# Reading mutations in a minibinder against VapC49

The target is ribonuclease VapC49 from Atribacteria, possibly a single domain of the full protein, and the starting design is a 66-residue minibinder.

Target sequence: MIAYFDTSALIKFYIDEKDSDLVKETVKSSEVVFTSKISYVEMFSVFSRIKRDQAITENDYRRILKSFIVDWESYAVIEITNRILNISSQLFEFYPLRSLDALHLGSALFTQKEVDEDIAFVCFDNRLWKAAKEENFKVIPESLND

Starting design: DKKNKEELPETIPFLKQVADKLAVFLAMLLAMNAADPGSKKIQRDIKRTRYLLNKVLRKIARLEAQ

Modelled complex:
């Protein structure tokens, strides 16, 4: 499949938690893994917080961060262009999204249009997941528990 | 017309990145197939990946011809 991952999904690839096996299998099954360029900053923020909260050791933090930096070169990273800003800003008329969630959905809409193929949208945030489903993406997971 | 001009500077580089990722994935699948030539899953994945790559390359060619 071709799949777009937001940060809620990408974090599960690197930090073992609920649904990590689903995310790892989805990455393995994807011919292209798409994400936004903003995911780079978001992932550093999340890894830093998990270390600060002492959920991982300093050594694990450094190892995970190096792994993400290497993997980043293999992802198809979508630039934050004026076109994507325009697509994303229009989404607030329809969906109660946070700013970066709208950026993720707008980036996925751009991607699906330009590749002209159905793409999967992988996320675990309830509002973003619902908006992606309303935009007719194949959503992963197929159902999201509250 | 104006929409097409604004889309081409962003779209062509994006599609070239997609083609590059598909080509890398295809090379990996071809290596896996050489190591396990009986796998129908690998053969199916090769067929789909070639389809996607060719589709993206044809779109790049159409856009560059405009």
């Amino acid at each position: 499949m071709i799949a777009y991952f937001d940060t809620s999904a990408l974090i599960k690839f690197y930090i073992d938690e609920k649904d990590s096996d689903l995310v790892k299998e989805t990455v393995k099954s994807s011919e292209v893994v798409f994400t936004s360029k903003i995911s780079y900053v978001e992932m550093f923020s999340v890894f830093s917080r998990i270390k600060r909260d002492q959920a991982i050791t300093e050594n694990d933090y450094r190892r995970i961060l190096k792994s993400f930096i290497v993997d980043w070169e293999s992802y198809a990273v979508i630039e934050i262009t004026n076109r994507i800003l325009n697509i994303s800003s229009q989404l607030f008329e329809f969906y109660p999204l946070r700013s970066l969630d709208a950026l993720h959905l707008g980036s996925a809409l751009f991607t699906q249009k330009e590749v002209d193929e159905d793409i999967a949208f992988v996320c675990f945030d309830n509002r973003l997941w619902k908006a992606a489903k309303e935009e007719n993406f194949k959503v992963i997971p197929e159902s999201l528990n509250d | 017309d104006k929409k097409n001009k604004e889309e081409l500077p962003e779209t062509i580089p994006f599609l070239k990145q997609v083609a590059d990722k598909l080509a890398v994935f295809l090379a990996m699948l071809l290596a896996m197939n050489a190591a396990d030539p009986g796998s129908k899953k690998i053969q199916r994945d090769i067929k789909r990946t070639r389809y996607l790559l060719n589709k993206v390359l044809r779109k790049i060619a159409r856009l560059e011809a405009q």

Every structure and outcome here comes from computation, and none has been checked by experiment.

The binder lays two helices against the target. On the first, F14 sits among target F34, F110, T111, E114 and V115, with V18 beside it against target F34 and V115. Further along, binder K21 lies across target V32, S74, Y75 and A76, and binder F25 rests on target S30 and E31. Near the start of this helix, binder E7 pairs with target R83.

The second helix faces acidic side chains. Binder R48 forms a salt bridge with target E31, binder K55 with target D116 and E117, and binder K59 with target E114. Mutations always refer to the binder.

## 1. F14A and K21L

The predicted interaction between the target and the F14A, K21L variant suffers badly. No reliable pose emerges, so only the old contacts can guide us. Alanine removes the ring that reaches target F34 and F110, while leucine cannot make the lysine's hydrogen bond to the backbone of target E73. Either loss could matter, and this pair cannot separate them.

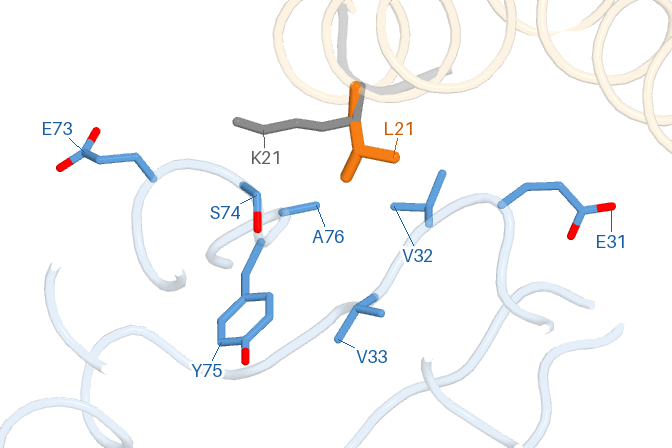
K21L near target V32, E73, S74, Y75 and A76, with the variant laid onto the earlier pose, the old side chain gray, the new one orange and target residues blue. Dashes in these pictures mark polar contacts in a single prediction; the text counts only contacts that most of the models share.

## 2. L15N and K55L

Predicted binding by the L15N, K55L variant falls far behind that of the best design so far, and its placement is uncertain. Binder L15 originally leans on target E114, and asparagine is shorter and more polar. Leucine at binder position 55 gives up the charge that pairs with target D116 and E117. That seems a poor match for an acidic loop, though either mutation could be responsible.

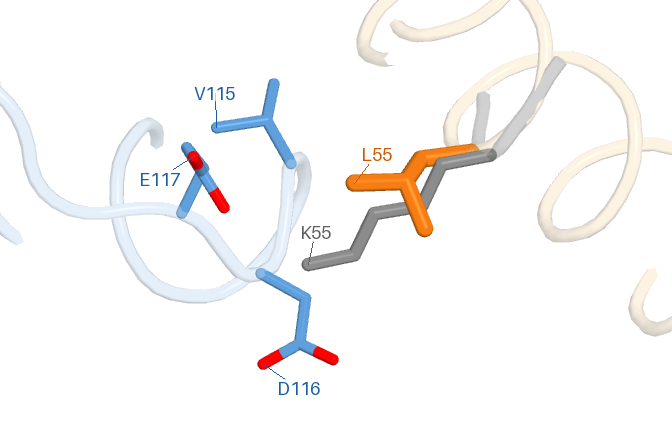
K55L beside target V115, D116 and E117.

## 3. K3Y and F14E

K3Y and F14E, when placed in the best design so far, shift predicted binding sharply for the worse, leaving no trustworthy pose. Binder K3 lies in a loop and has no lasting target contact to lose. F14E, however, puts a carboxylate into a largely nonpolar patch bordered by target E114. Burying a charge near a like charge is costly, which makes F14E the likelier cause.

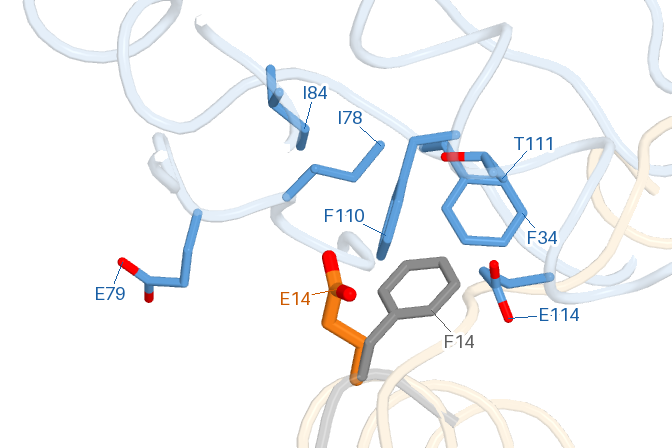
F14E near target F34, I78, F110, T111 and E114, with the variant laid onto the earlier pose.

## 4. F14L and V18T

In terms of predicted binding, F14L with V18T is a long step backward, and the complex cannot be modelled with confidence. Both original residues touch target F34 and V115. Leucine keeps position 14 hydrophobic but shrinks it, whereas threonine keeps valine's shape and swaps a methyl for a hydroxyl. Size and polarity change together, so neither can be singled out from this variant.

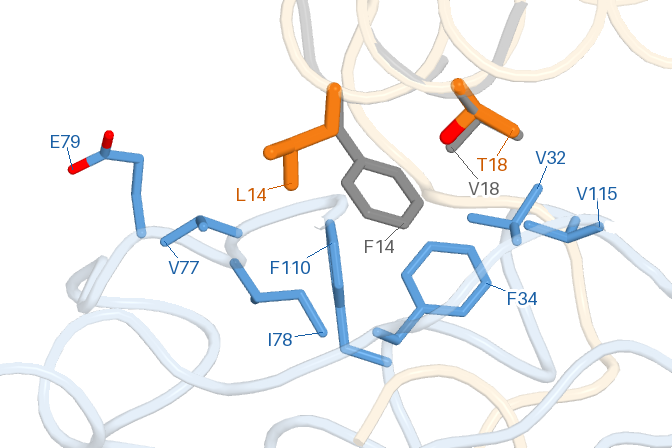
F14L and V18T near target V32, F34, F110 and V115, with the variant laid onto the earlier pose.

## 5. K21L

Carrying K21L alone, the binder is predicted to be much weaker than the best design so far. Leucine still touches target S74 and A76, but loses target V32 and Y75 and the hydrogen bond to the E73 backbone. Binder V18 also parts from target V115, and binder F25 from target S30.

Lysine appears to do two jobs here, with its carbon chain lying along the surface and its amine reaching a backbone carbonyl. K21L could account for much of variant 1's decline, so the cost of F14A remains unknown.

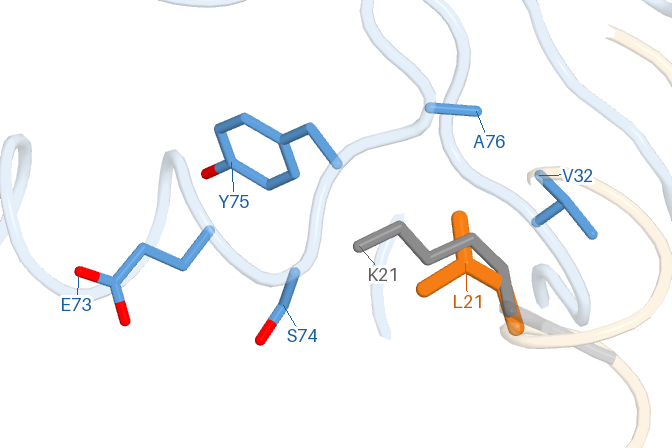
K21L among target V32, E73, S74, Y75 and A76.

## 6. L15F

If the binder undergoes L15F, its complex with the target is expected to form more readily. Phenylalanine rests against target E114, as leucine did. Binder K55 gains a hydrogen bond to the backbone of target V115, while binder V18 loses touch with that residue and binder K59 loses its salt bridge and hydrogen bond to target E114.

The broad ring may cover the glutamate's carbon chain better, although this mixed exchange of contacts does not fully explain the gain. L15F is carried forward into the best design so far.

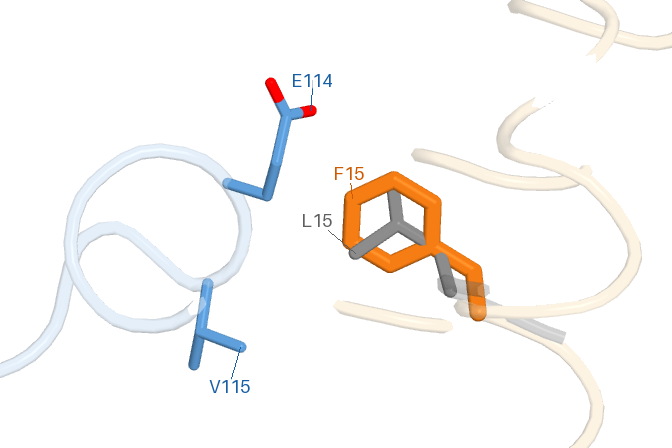
L15F beside target E114 and V115.

## 7. F25H

The modelled interaction with the target is essentially unaffected by F25H. Histidine stays against target E31 and lets go of S30. A smaller, more polar ring seems acceptable on this polar loop, but offers no advantage, so phenylalanine stays.

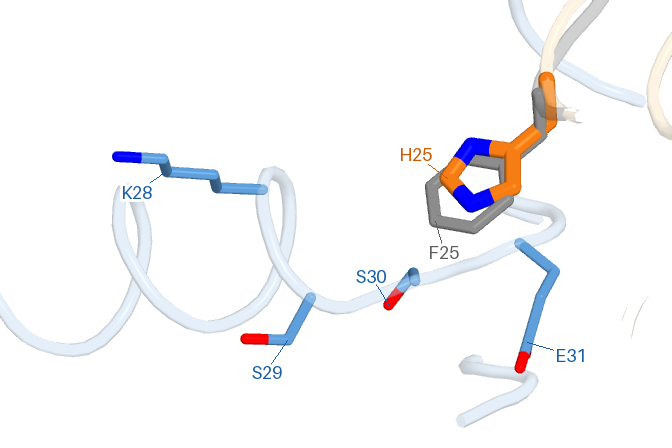
F25H near target K28, S29, S30 and E31.

## 8. K3Y and F14L

Predicted binding by the K3Y, F14L variant resembles that of the best design so far. The tyrosine finds no stable partner, and of phenylalanine's contacts the leucine keeps only target F34. Binder L8 now reaches target F110 and binder L22 reaches target E31, perhaps compensating. Meanwhile binder K21 leaves target Y75 and A76, and binder Y51 loses its hydrogen bond to target E117. Neither mutation is kept.

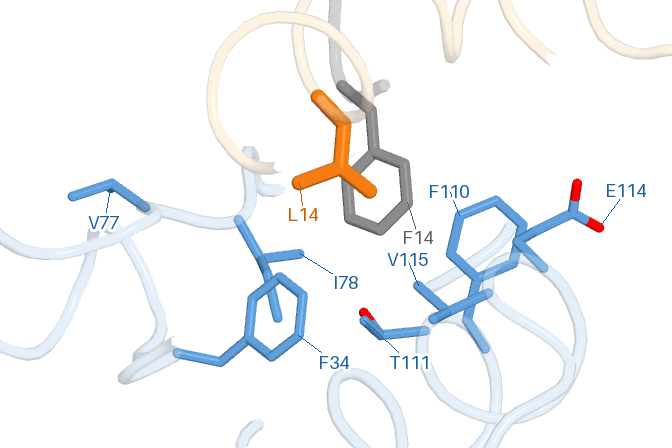
F14L among target F34, V77, I78, F110, T111, E114 and V115.

## 9. F15I and L52F

F15I and L52F, introduced together, move predicted binding strongly in the unfavorable direction. Each keeps its predecessor's partners: target E114 for position 15, and target I2, E31 and E117 for position 52. Elsewhere some packing shifts, and the hydrogen bonds from binder Y51 to target E117 and from binder K55 to the target V115 backbone disappear.

The bulkier residue at 52 may displace its neighbors, or beta-branched isoleucine may suit the first helix poorly. Touching the same residues evidently does not guarantee the same fit.

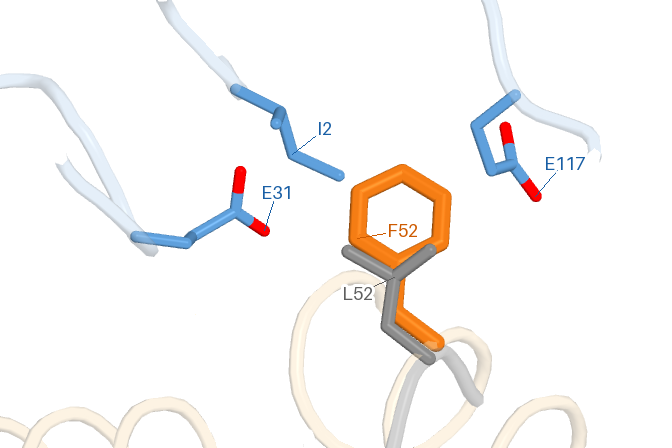
L52F against target I2, E31 and E117.

## 10. V18T

For predicted binding, V18T on its own is a major setback, with no dependable pose. Valine sits against target F34, and threonine is almost the same size. The likely problem is its hydroxyl, which would have to shed water beside an aromatic ring without an obvious hydrogen-bond partner. The same effect could explain variant 4.

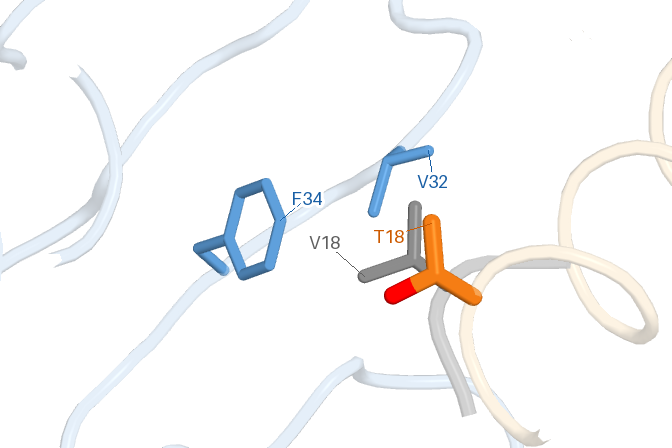
V18T near target V32 and F34, with the variant laid onto the earlier pose.

## 11. F14L

With only F14L, the binder is predicted to be about as strong as the best design so far. Leucine just grazes target F34, V77, I78 and T111, where phenylalanine made firm contact with the patch. The gains and losses elsewhere in variant 8 recur, and binder E6 adds a salt bridge to target R83.

At least with F15 present, position 14 does not seem to require an aromatic ring, perhaps because neighbors take up the slack. With no gain, F14 is retained.

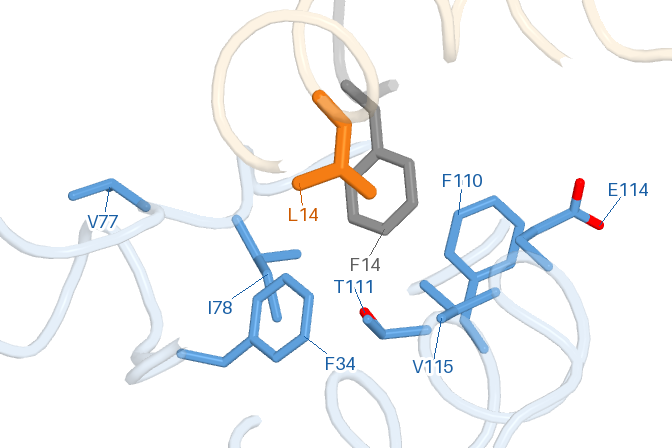
F14L near target F34, V77, I78, F110 and T111.

## 12. F25A and L52M

If the binder takes on F25A and L52M, the complex is expected to form less readily. Alanine keeps target E31 but loses S30, and methionine keeps target I2 and E117 but loses E31. Binder R48 no longer lies against target E31, and binder D45 brings a like charge close to it. The hydrogen bonds from binder Y51 to target E117 and binder K55 to target V115 also go.

Binder V18 regains target V115, but the overall picture suggests a looser fit around target E31, to which either mutation may contribute.

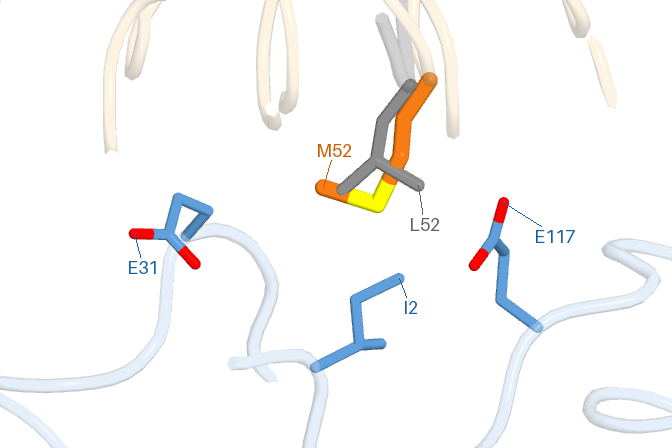
L52M near target I2, E31 and E117.

## 13. K3Y

The predicted interaction between the target and the K3Y variant is little changed. Unlike the lysine, this tyrosine lies against target E114 and hydrogen-bonds to it. A new contact need not pay off, possibly because holding a flexible loop still costs about as much as the contact returns. K3Y is not adopted here, and its neutrality points further toward F14E as the problem in variant 3.

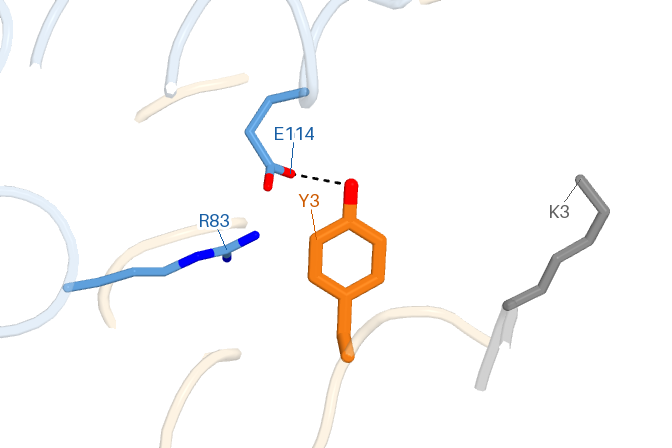
K3Y near target R83 and E114, with the old binder laid onto the new pose.

## 14. F25D

Computed binding by the F25D variant trails far behind that of the best design so far, and no convincing pose is found. The ring that covered target S30 and E31 becomes a short, negative side chain. Since histidine is tolerated here, polarity alone is an unlikely cause. Repulsion from target E31, perhaps compounded by the missing ring, fits better.

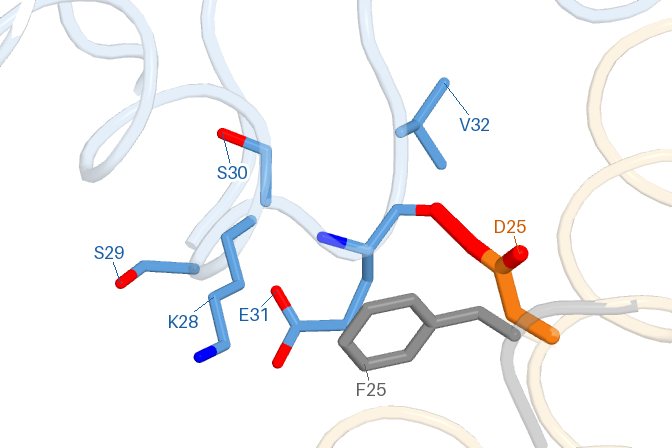
F25D near target K28, S29, S30, E31 and V32.

## 15. F15M and K21R

Placing F15M and K21R in the best design so far makes predicted binding much less favorable. Methionine still meets target E114. Arginine keeps target V32, S74 and A76 and the hydrogen bond to the E73 backbone, losing only Y75.

Binder E7 pairs with target R83 and binder K59 recovers its bonds to target E114, but the hydrogen bonds from binder Y51 to target E117 and binder K55 to target V115 vanish. This partly reverses the changes seen with L15F, yet the contacts explain neither the size of the drop nor which mutation causes it.

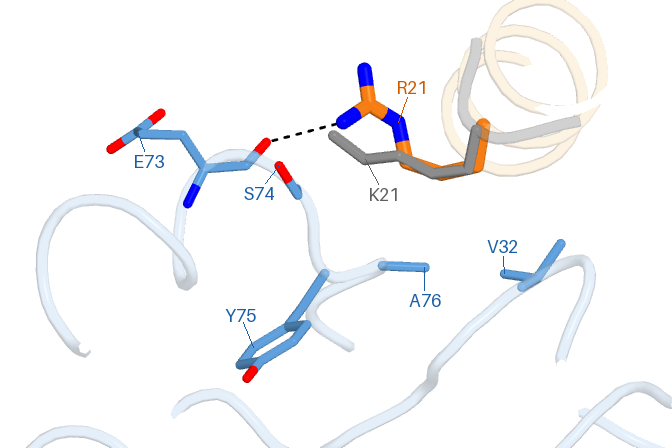
K21R among target V32, E73, S74, Y75 and A76.

## 16. A35K

In terms of predicted binding, A35K is neither a gain nor a loss. Neither alanine nor lysine makes a lasting target contact from this position on the first helix, so the added charge presumably has nothing to act on. Alanine stays.

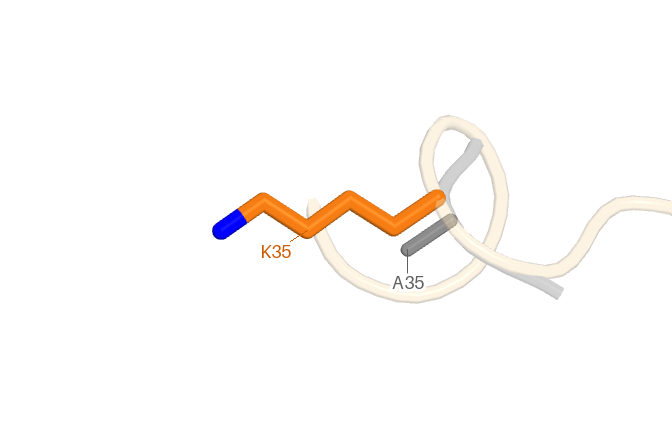
A35K, with no target residue close enough to be drawn.

## 17. K3Y and P9E

Carrying K3Y and P9E, the binder is predicted to be stronger than the best design so far. Y3 again lies against target E114 and hydrogen-bonds to it, while binder F14 loses that contact. Binder position 9 has no steady contact before or after. Nearby, however, binder E7 now rests against target R83 and hydrogen-bonds to it through the backbone, and binder T11 bonds to it too.

Because K3Y alone is neutral, the gain appears to need P9E, either by itself or together with the tyrosine. Replacing proline restores a backbone NH and may let the start of the helix settle against target R83. Both mutations are kept.

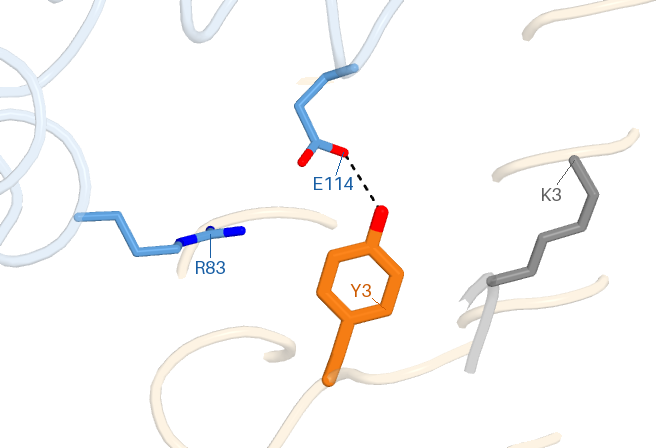
K3Y near target R83 and E114, with the old binder laid onto the new pose.

## What the target wants from a binder

The best design overall combines K3Y, P9E and L15F. Its interface is modelled with confidence, and its predicted binding is far better than that of the starting design.

Final design: DKYNKEELEETIPFFKQVADKLAVFLAMLLAMNAADPGSKKIQRDIKRTRYLLNKVLRKIARLEAQ

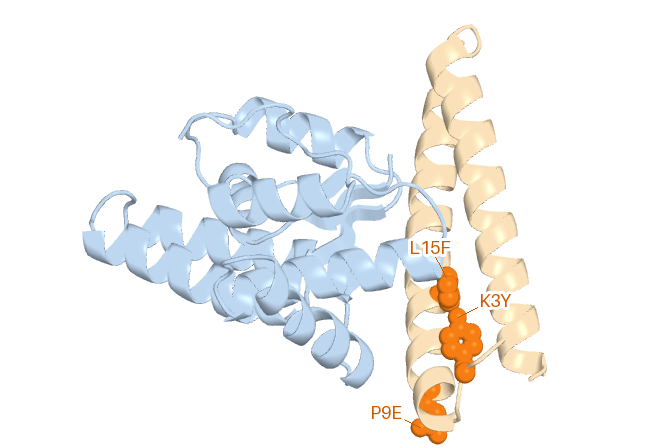
The final complex, with the target pale blue, the binder pale orange and the side chains that differ from the start shown as orange spheres.

The predictions favor a hydrophobic center on the binder's first helix: valine at 18 against target F34, phenylalanine or leucine at 14, and phenylalanine at 15 over target E114 and V115. They also favor lysine at 21, long enough to cross target V32 and reach the E73 backbone, and a ring at 25 beside target E31. Tyrosine at 3 with glutamate at 9 is favored as a pair, accompanied by closer engagement of target R83.

On the second helix, the favored design meets target E31, D116 and E117 with positive R48 and K55 and the hydroxyl of Y51, while L52 rests against target I2. Support for individual choices is thinner here, since positions 52 and 55 change only alongside other mutations and 48 and 51 never change.

The clearest things to avoid, according to the predictions, are a hydroxyl at binder position 18, a shorter nonpolar residue such as leucine at 21, and aspartate at 25. A negative charge at 14 and loss of the positive charge at 55 also look risky, though neither is tested alone.